How does a binder grip a surface where greasy side chains sit among charged ones? This site on the sporulation protein SsgA from Amycolatopsis offers leucines, alanines and a phenylalanine, interspersed with acidic residues and arginines. A partner has to cover the nonpolar parts without stranding polar groups away from water.

The target sequence is: MSEYVLPPSGPGGGAGYSTCSHPMDFAVLCVVNGRAEVRGHFSYDSRDPYTVRAFFAQGEDDFVEWVFGRDLLADGLLRPAGHGDIRIRPSSDDHALIVIELTSPFGTAVLAAPRQALEEFLACAAEIVPFGEEHRLLDWDSELERLLAGER

The binder, a 124-residue nanobody, starts as: QVQLVESGGGLVQAGGSLRLSCAASRRLSDLSTVAWFRQAPGKEREFVAKINIAISYTTYGDSVKGRFTISRDNAEYLVYLQMDSLKPEDTAVYYCAASRSYSSGDRPEDYDYWGQGTQVTVSS

Predicted structure:
Amino acid sequence: MSEYVLPPSGPGGGAGYSTCSHPMDFAVLCVVNGRAEVRGHFSYDSRDPYTVRAFFAQGEDDFVEWVFGRDLLADGLLRPAGHGDIRIRPSSDDHALIVIELTSPFGTAVLAAPRQALEEFLACAAEIVPFGEEHRLLDWDSELERLLAGER
Amino acid sequence: QVQLVESGGGLVQAGGSLRLSCAASRRLSDLSTVAWFRQAPGKEREFVAKINIAISYTTYGDSVKGRFTISRDNAEYLVYLQMDSLKPEDTAVYYCAASRSYSSGDRPEDYDYWGQGTQVTVSS
């Protein structure tokens, strides 16, 4: 039986890259079963600067990973955002909550995340790569590496 | 469509302060980024400061860090630029700019909406 261990909040990384993580509890919005919480975290890695990763613990199982745009998450803090499998919006009932809808072949999960935790996570990520500067890390470094590799 | 109107410009002595305001015709939550740029005579527009609306994250140009502060009002229609410790080099027309694009950076072409500008003159 595997045991899910949440990474600590805040920055991390290795040589030539930086990461941010932020643990949080998600409320499952379920009328019949009462309130259930899912443990998880968000992660950002400067090597993939346009995306964020959300990880949700599954009871006796490992975690489930969802990958989507950093801008989609940020927009969802302001207004309904996304289409298809991932939709994010402010809660109409509680300003402190952000609703995340995740659609899979098994149906749609509706989760509520703490706004403050998402804001802290995005602020950490923005310190690594400011919004609007993502292209500098991918295009410049990748282009140079391709050119240098071609010379070798 | 979003209209932006700057105010608060004027003449000030070196070492003084001014606060610029940018009034938006729409709620700030309809935007993704609001920024200030400036243009001195004969120069290109220079990035001054920006605020990401979703998380109120602020970024500053190197020449103004520690002296200028970008902020927003509680009513969600105004963005401010507090300019302290002003220098003659800060003399320029200051422009408010805004974008609905999530990836708006420090280049003028990243922004869709622009105000008419307000003149700031710092005397030595």
């Amino acid at each position: 039986m595997s045991e899910y261990v949440l990474p600590p909040s805040g920055p991390g990384g290795g040589a030539g890259y930086s990461t941010c993580s932020h643990p949080m509890d998600f409320a499952v919005l379920c009328v019949v079963n009462g309130r259930a919480e899912v443990r998880g975290h968000f992660s950002y890695d400067s090597r993939d600067p346009y995306t964020v990763r959300a990880f949700f613990a599954q009871g006796e199982d490992d975690f489930v990973e969802w990958v989507f745009g950093r801008d989609l998450l940020a927009d969802g803090l302001l207004r309904p955002a996304g289409h298809g499998d991932i939709r994010i919006r402010p809660s109409s009932d509680d300003h402190a909550l952000i609703v995340i809808e995740l659609t899979s072949p098994f149906g749609t999960a509706v989760l509520a995340a703490p706004r403050q935790a998402l804001e802290e996570f995005l602020a950490c990520a923005a310190e690594i790569v400011p919004f609007g500067e993502e292209h500098r890390l991918l295009d410049w470094d990748s282009e140079l590496e391709r050119l240098l590799a071609g010379e070798r | 469509q979003v209209q932006l109107v700057e105010s608060g410009g004027g003449l000030v002595q070196a070492g003084g302060s001014l606060r610029l305001s940018c009034a938006a015709s729409r709620r700030l939550s309809d935007l993704s980024t609001v920024a200030w740029f400036r243009q001195a005579p004969g120069k290109e527009r220079e990035f001054v400061a920006k605020i990401n609306i979703a998380i109120s994250y602020t970024t500053y140009g190197d020449s103004v860090k520690g002296r200028f502060t970008i902020s927003r009002d509680n009513a969600e229609y105004l963005v401010y630029l507090q300019m302290d410790s002003l220098k003659p080099e800060d003399t320029a027309v200051y422009y408010c700019a805004a974008s609905r694009s999530y990836s708006s950076g420090d280049r003028p072409e990243d922004y869709d909406y622009w105000g008419q500008g307000t003149q700031v003159t710092v005397s030595s």

Every structure and every claim about binding here comes from computational prediction, not measurement. Numbering runs sequentially along each chain and follows no antibody scheme.

At the start, the binder's CDR1 loop hydrogen-bonds to target R79. CDR2 lies across helical residues including target L78, L122 and A126, while CDR3 meets target D71 and D75. Each candidate is compared with the baseline, the best design so far.

What does R107Y, in CDR3, do? Predicted affinity increases, and this becomes the baseline. Neither the arginine nor the tyrosine holds a steady contact with the target, so the contacts do not explain the gain.

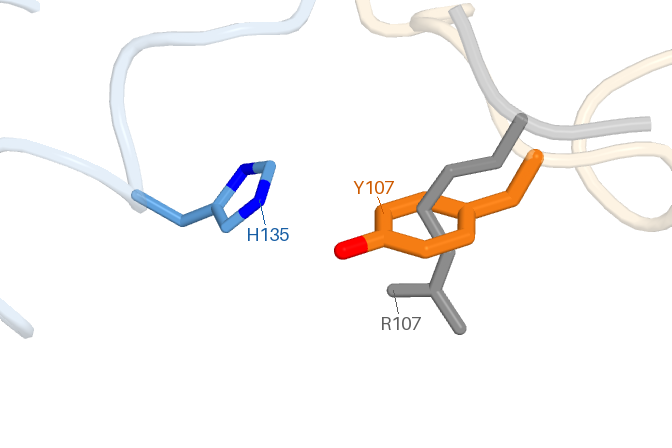
R107Y near target H135, with the old side chain gray, the new one orange and target residues blue. In every panel, a dashed line is a polar contact in that particular model; the discussion ignores those that don't recur across predictions.

What happens when Y102F removes a hydroxyl from CDR3? The candidate is a far better predicted binder, and the substitution is kept. The tyrosine packs against target D71, A74, D75 and F131. Phenylalanine trades D71 for L78 and preserves the backbone hydrogen bond to target G132. Elsewhere, binder Y57 gains a hydrogen bond to target E127, while binder N52 loses its packing on F131. A plain ring probably suits this partly greasy pocket because it avoids the cost of burying a hydroxyl.

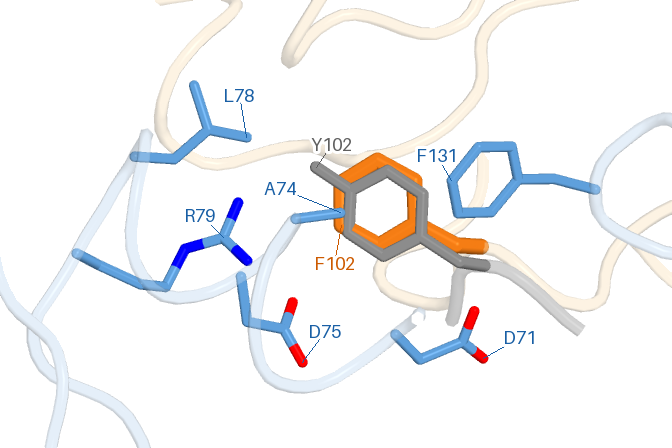
Y102F with target D71, A74, D75, L78, R79 and F131.

How do T33I in CDR1 and D106T in CDR3 fare together? The pair is expected to help, and both enter the baseline. Binder position 33 has no steady target contact before or after. Binder D106 forms a salt bridge with target R136 but also sits near the like charge of target E133. Neutral threonine hydrogen-bonds to R136 without that repulsion, and binder F102 picks up D71. Charge relief is a plausible reason, though neither substitution can be credited alone.

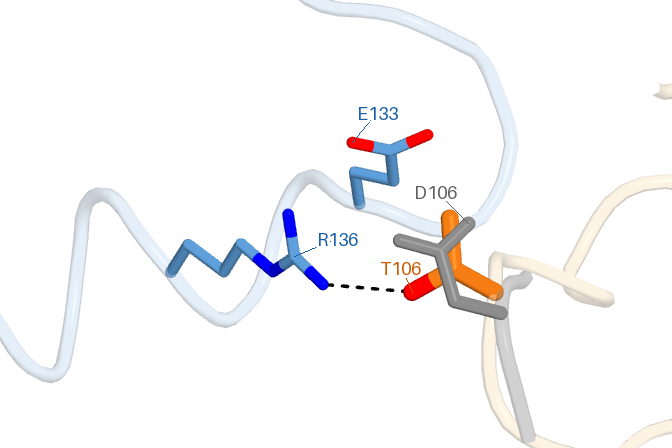
D106T with target E133 and R136.

What about F102V with T106N, both in CDR3? Predicted affinity decreases, so the baseline stands. Valine retains target D71 and F131 but loses A74, D75, L78 and the backbone bond to G132. Asparagine lets go of target R136. In CDR2, A54 leaves target A74, and K50 loses its hydrogen bond to the F131 backbone and its salt bridge to E133. Either substitution, or both, could be responsible.

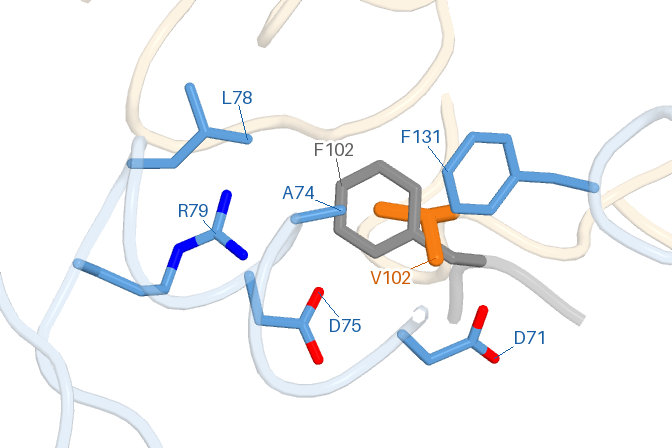
F102V with target D71, A74, D75, L78, R79 and F131.

How does a different ring, F102P, compare? It is a much poorer predicted binder and is dropped. Proline still touches target D71, A74, D75 and F131, but contact with L78 and the bond to G132 disappear. So do binder K50's salt bridge and binder A54's packing on A74. Proline is short and has no backbone NH, which probably costs both reach and hydrogen bonding.

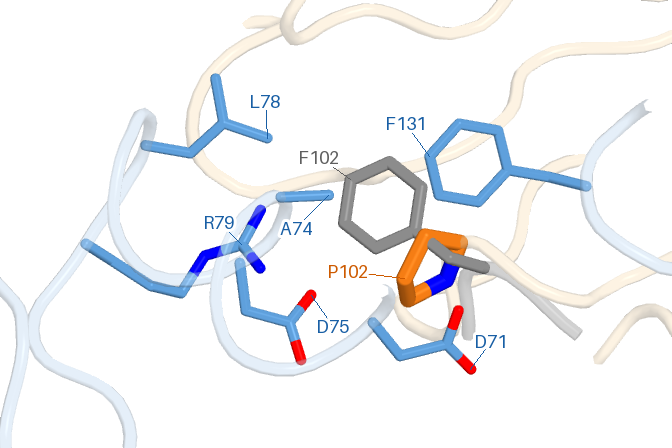
F102P with target D71, A74, D75, L78, R79 and F131.

What follows from adding a positive charge to CDR3 with G105K? Predicted affinity decreases sharply, and glycine stays. The glycine only grazes target F131, G132 and E133. Lysine brushes G132, E133 and H135 without forming a salt bridge. Binder I55 gains target A123, but K50 loses both its links and F102 slips off D71. The loop may need glycine's small size or flexibility here.

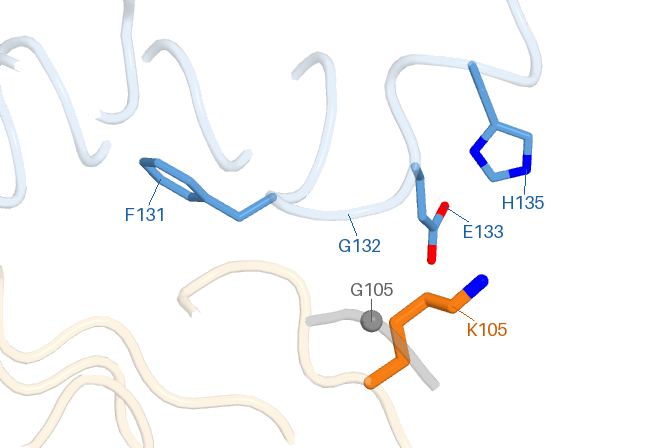
G105K with target F131, G132, E133 and H135.

And N52H in CDR2, combined with Y107F in CDR3? This pair is expected to hurt badly and is set aside. In the baseline, binder N52 lightly touches target F131, and binder Y107 skims target H135. The new complex cannot be modelled with confidence, leaving no reliable contacts to interpret and no way to apportion blame.

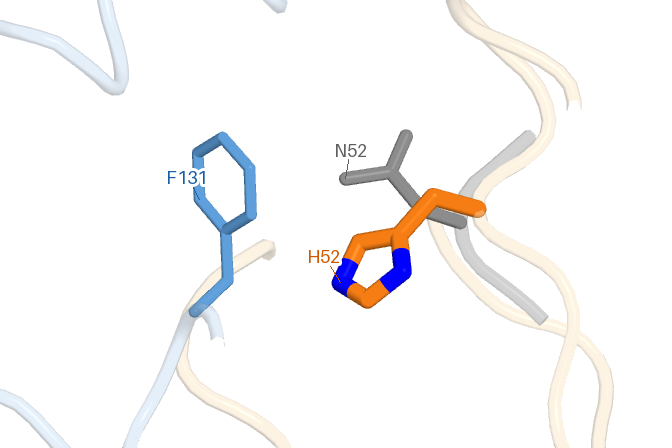
N52H with target F131.

What does a polar side chain do in CDR2, as in I53N? The result is a far poorer predicted binder, so isoleucine remains. Both residues pack against target L78, but an amide is likely a poor partner for leucine's hydrocarbon. The effects spread: binder L31 loses its backbone hydrogen bond to target R79, and K50 releases F131 and E133.

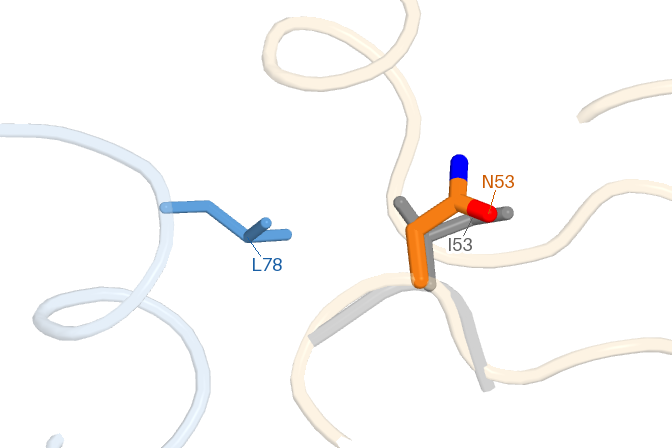
I53N with target L78.

What is the effect of Y57F, which removes a hydroxyl from CDR2? Predicted affinity is essentially unchanged, and the baseline keeps tyrosine. Both rings lie against target A123, A126 and E127, and only the hydrogen bond to E127 is lost. That bond apparently adds little, perhaps because water can satisfy the glutamate equally well.

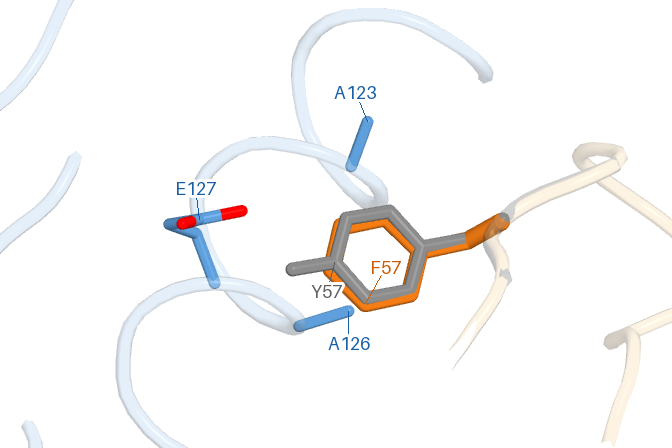
Y57F with target A123, A126 and E127.

What if Y57F comes with G105P in CDR3? Predicted affinity decreases steeply, and neither is adopted. Binder F57 behaves as before, while the proline grazes target G132 and E133 but no longer F131. Binder K50 again loses both links, and F102 loses D71. Since Y57F alone is neutral, proline is the likely cause. Its resemblance to the lysine result suggests that glycine lets this loop seat properly.

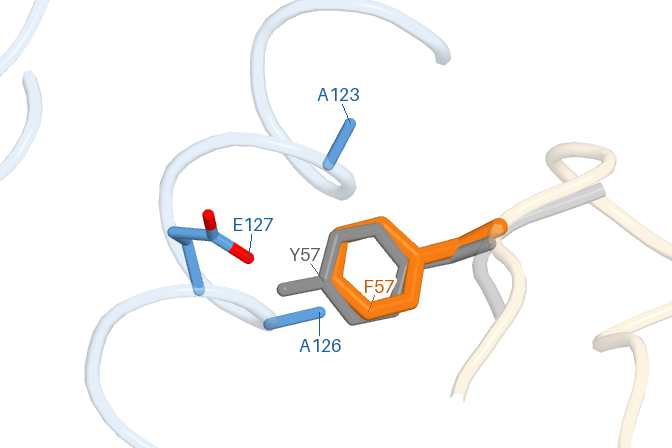
Y57F with target A123, A126 and E127.

How does F102Y behave now that CDR3 has changed around it? Restoring the hydroxyl is expected to hurt greatly, so phenylalanine stays. Tyrosine keeps the G132 bond and most of the packing, but misses target L78. Binder R100 now lies near the like charge of target R79. The binder also loses K50's salt bridge, A54's contact with L77 and T106's bond to R136. The preference for a plain ring thus holds in both backgrounds.

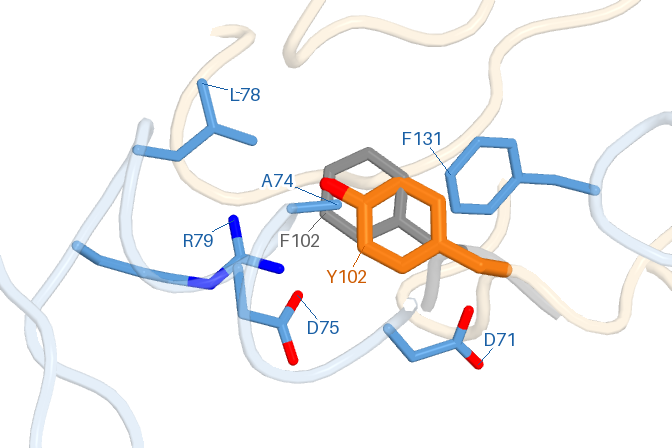
F102Y with target D71, A74, D75, L78, R79 and F131.

What about a cation at the same position, F102R? It makes a much poorer predicted binder and goes no further. Arginine might seem a match for target D71 and D75, but no trustworthy binding arrangement emerges. Presumably it cannot replace the ring's nonpolar packing against A74, L78 and F131.

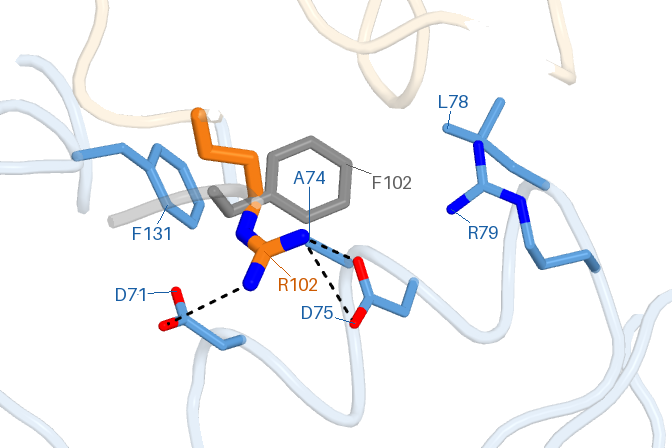
F102R with target D71, A74, D75, L78, R79 and F131.

What does enlarging a CDR3 ring with Y107W do? Predicted affinity stays about level, and tyrosine is retained. The tyrosine only brushes target H135, and tryptophan finds no steady contact, so the extra surface seems to go unused.

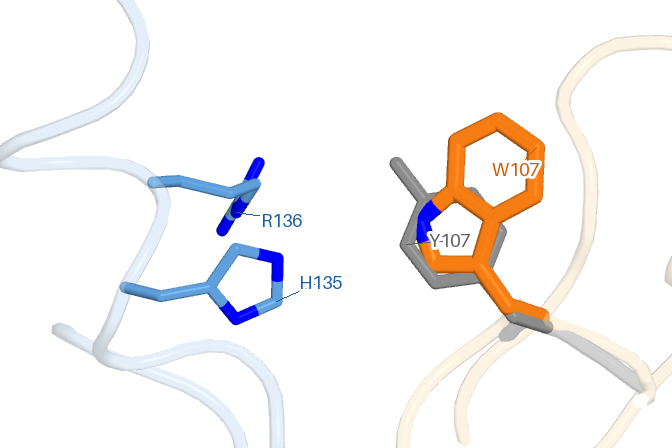
Y107W with target H135 and R136.

How does the site respond to a negative charge in CDR3, S104D? Predicted affinity decreases markedly, and the baseline holds. Serine sits lightly against target F131 and G132, whereas aspartate comes close to the like charge of E133. Repulsion may displace the loop, since binder K50 loses both links and F102 loses L78.

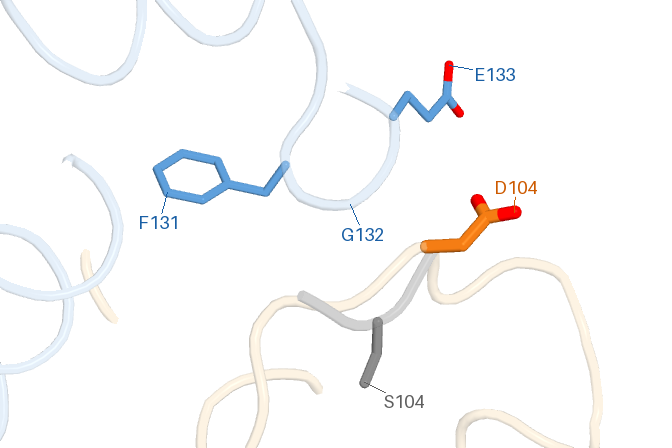
S104D with target F131, G132 and E133.

What comes of a longer nonpolar side chain in CDR2, A54M? It is expected to hurt severely and is not kept. Alanine nestles against target A74, L77 and L78, while methionine yields no confidently modelled complex. There is probably room for little more than a methyl group.

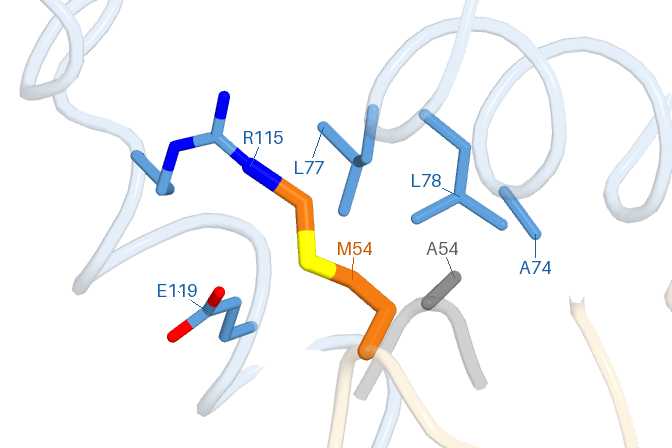
A54M with target A74, L77, L78, R115 and E119.

The best design carries T33I, Y102F, D106T and R107Y. It is a far better predicted binder than the start, with a confidently modelled interface.

Its sequence is: QVQLVESGGGLVQAGGSLRLSCAASRRLSDLSIVAWFRQAPGKEREFVAKINIAISYTTYGDSVKGRFTISRDNAEYLVYLQMDSLKPEDTAVYYCAASRSFSSGTYPEDYDYWGQGTQVTVSS

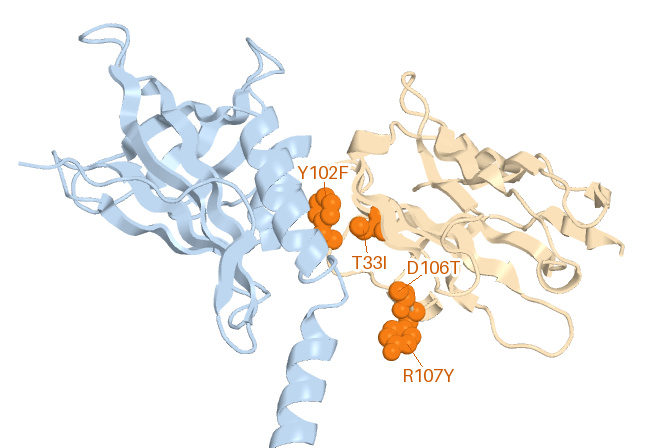
The final complex, with the target pale blue, the binder pale orange and side chains that differ from the start as orange spheres.

The predictions favor a closely fitted nonpolar center: phenylalanine at binder position 102, alanine at 54 and isoleucine at 53, all meeting target L78. Beside them, binder I55 covers target E119 and L122, and either tyrosine or phenylalanine serves at binder position 57.

Polar contacts frame that center. Binder S29, L31 and S32 hydrogen-bond to target R79, binder K50 holds the F131 backbone and E133, and binder T106 reaches R136. Many of the poorer candidates lose K50's salt bridge, making it worth watching.

On the binder, the predictions favor keeping glycine at 105 and an aromatic at 107. They argue against a hydroxyl, a charge or a short side chain at 102, polarity at 53, bulk at 54, and an acidic side chain close to target E133.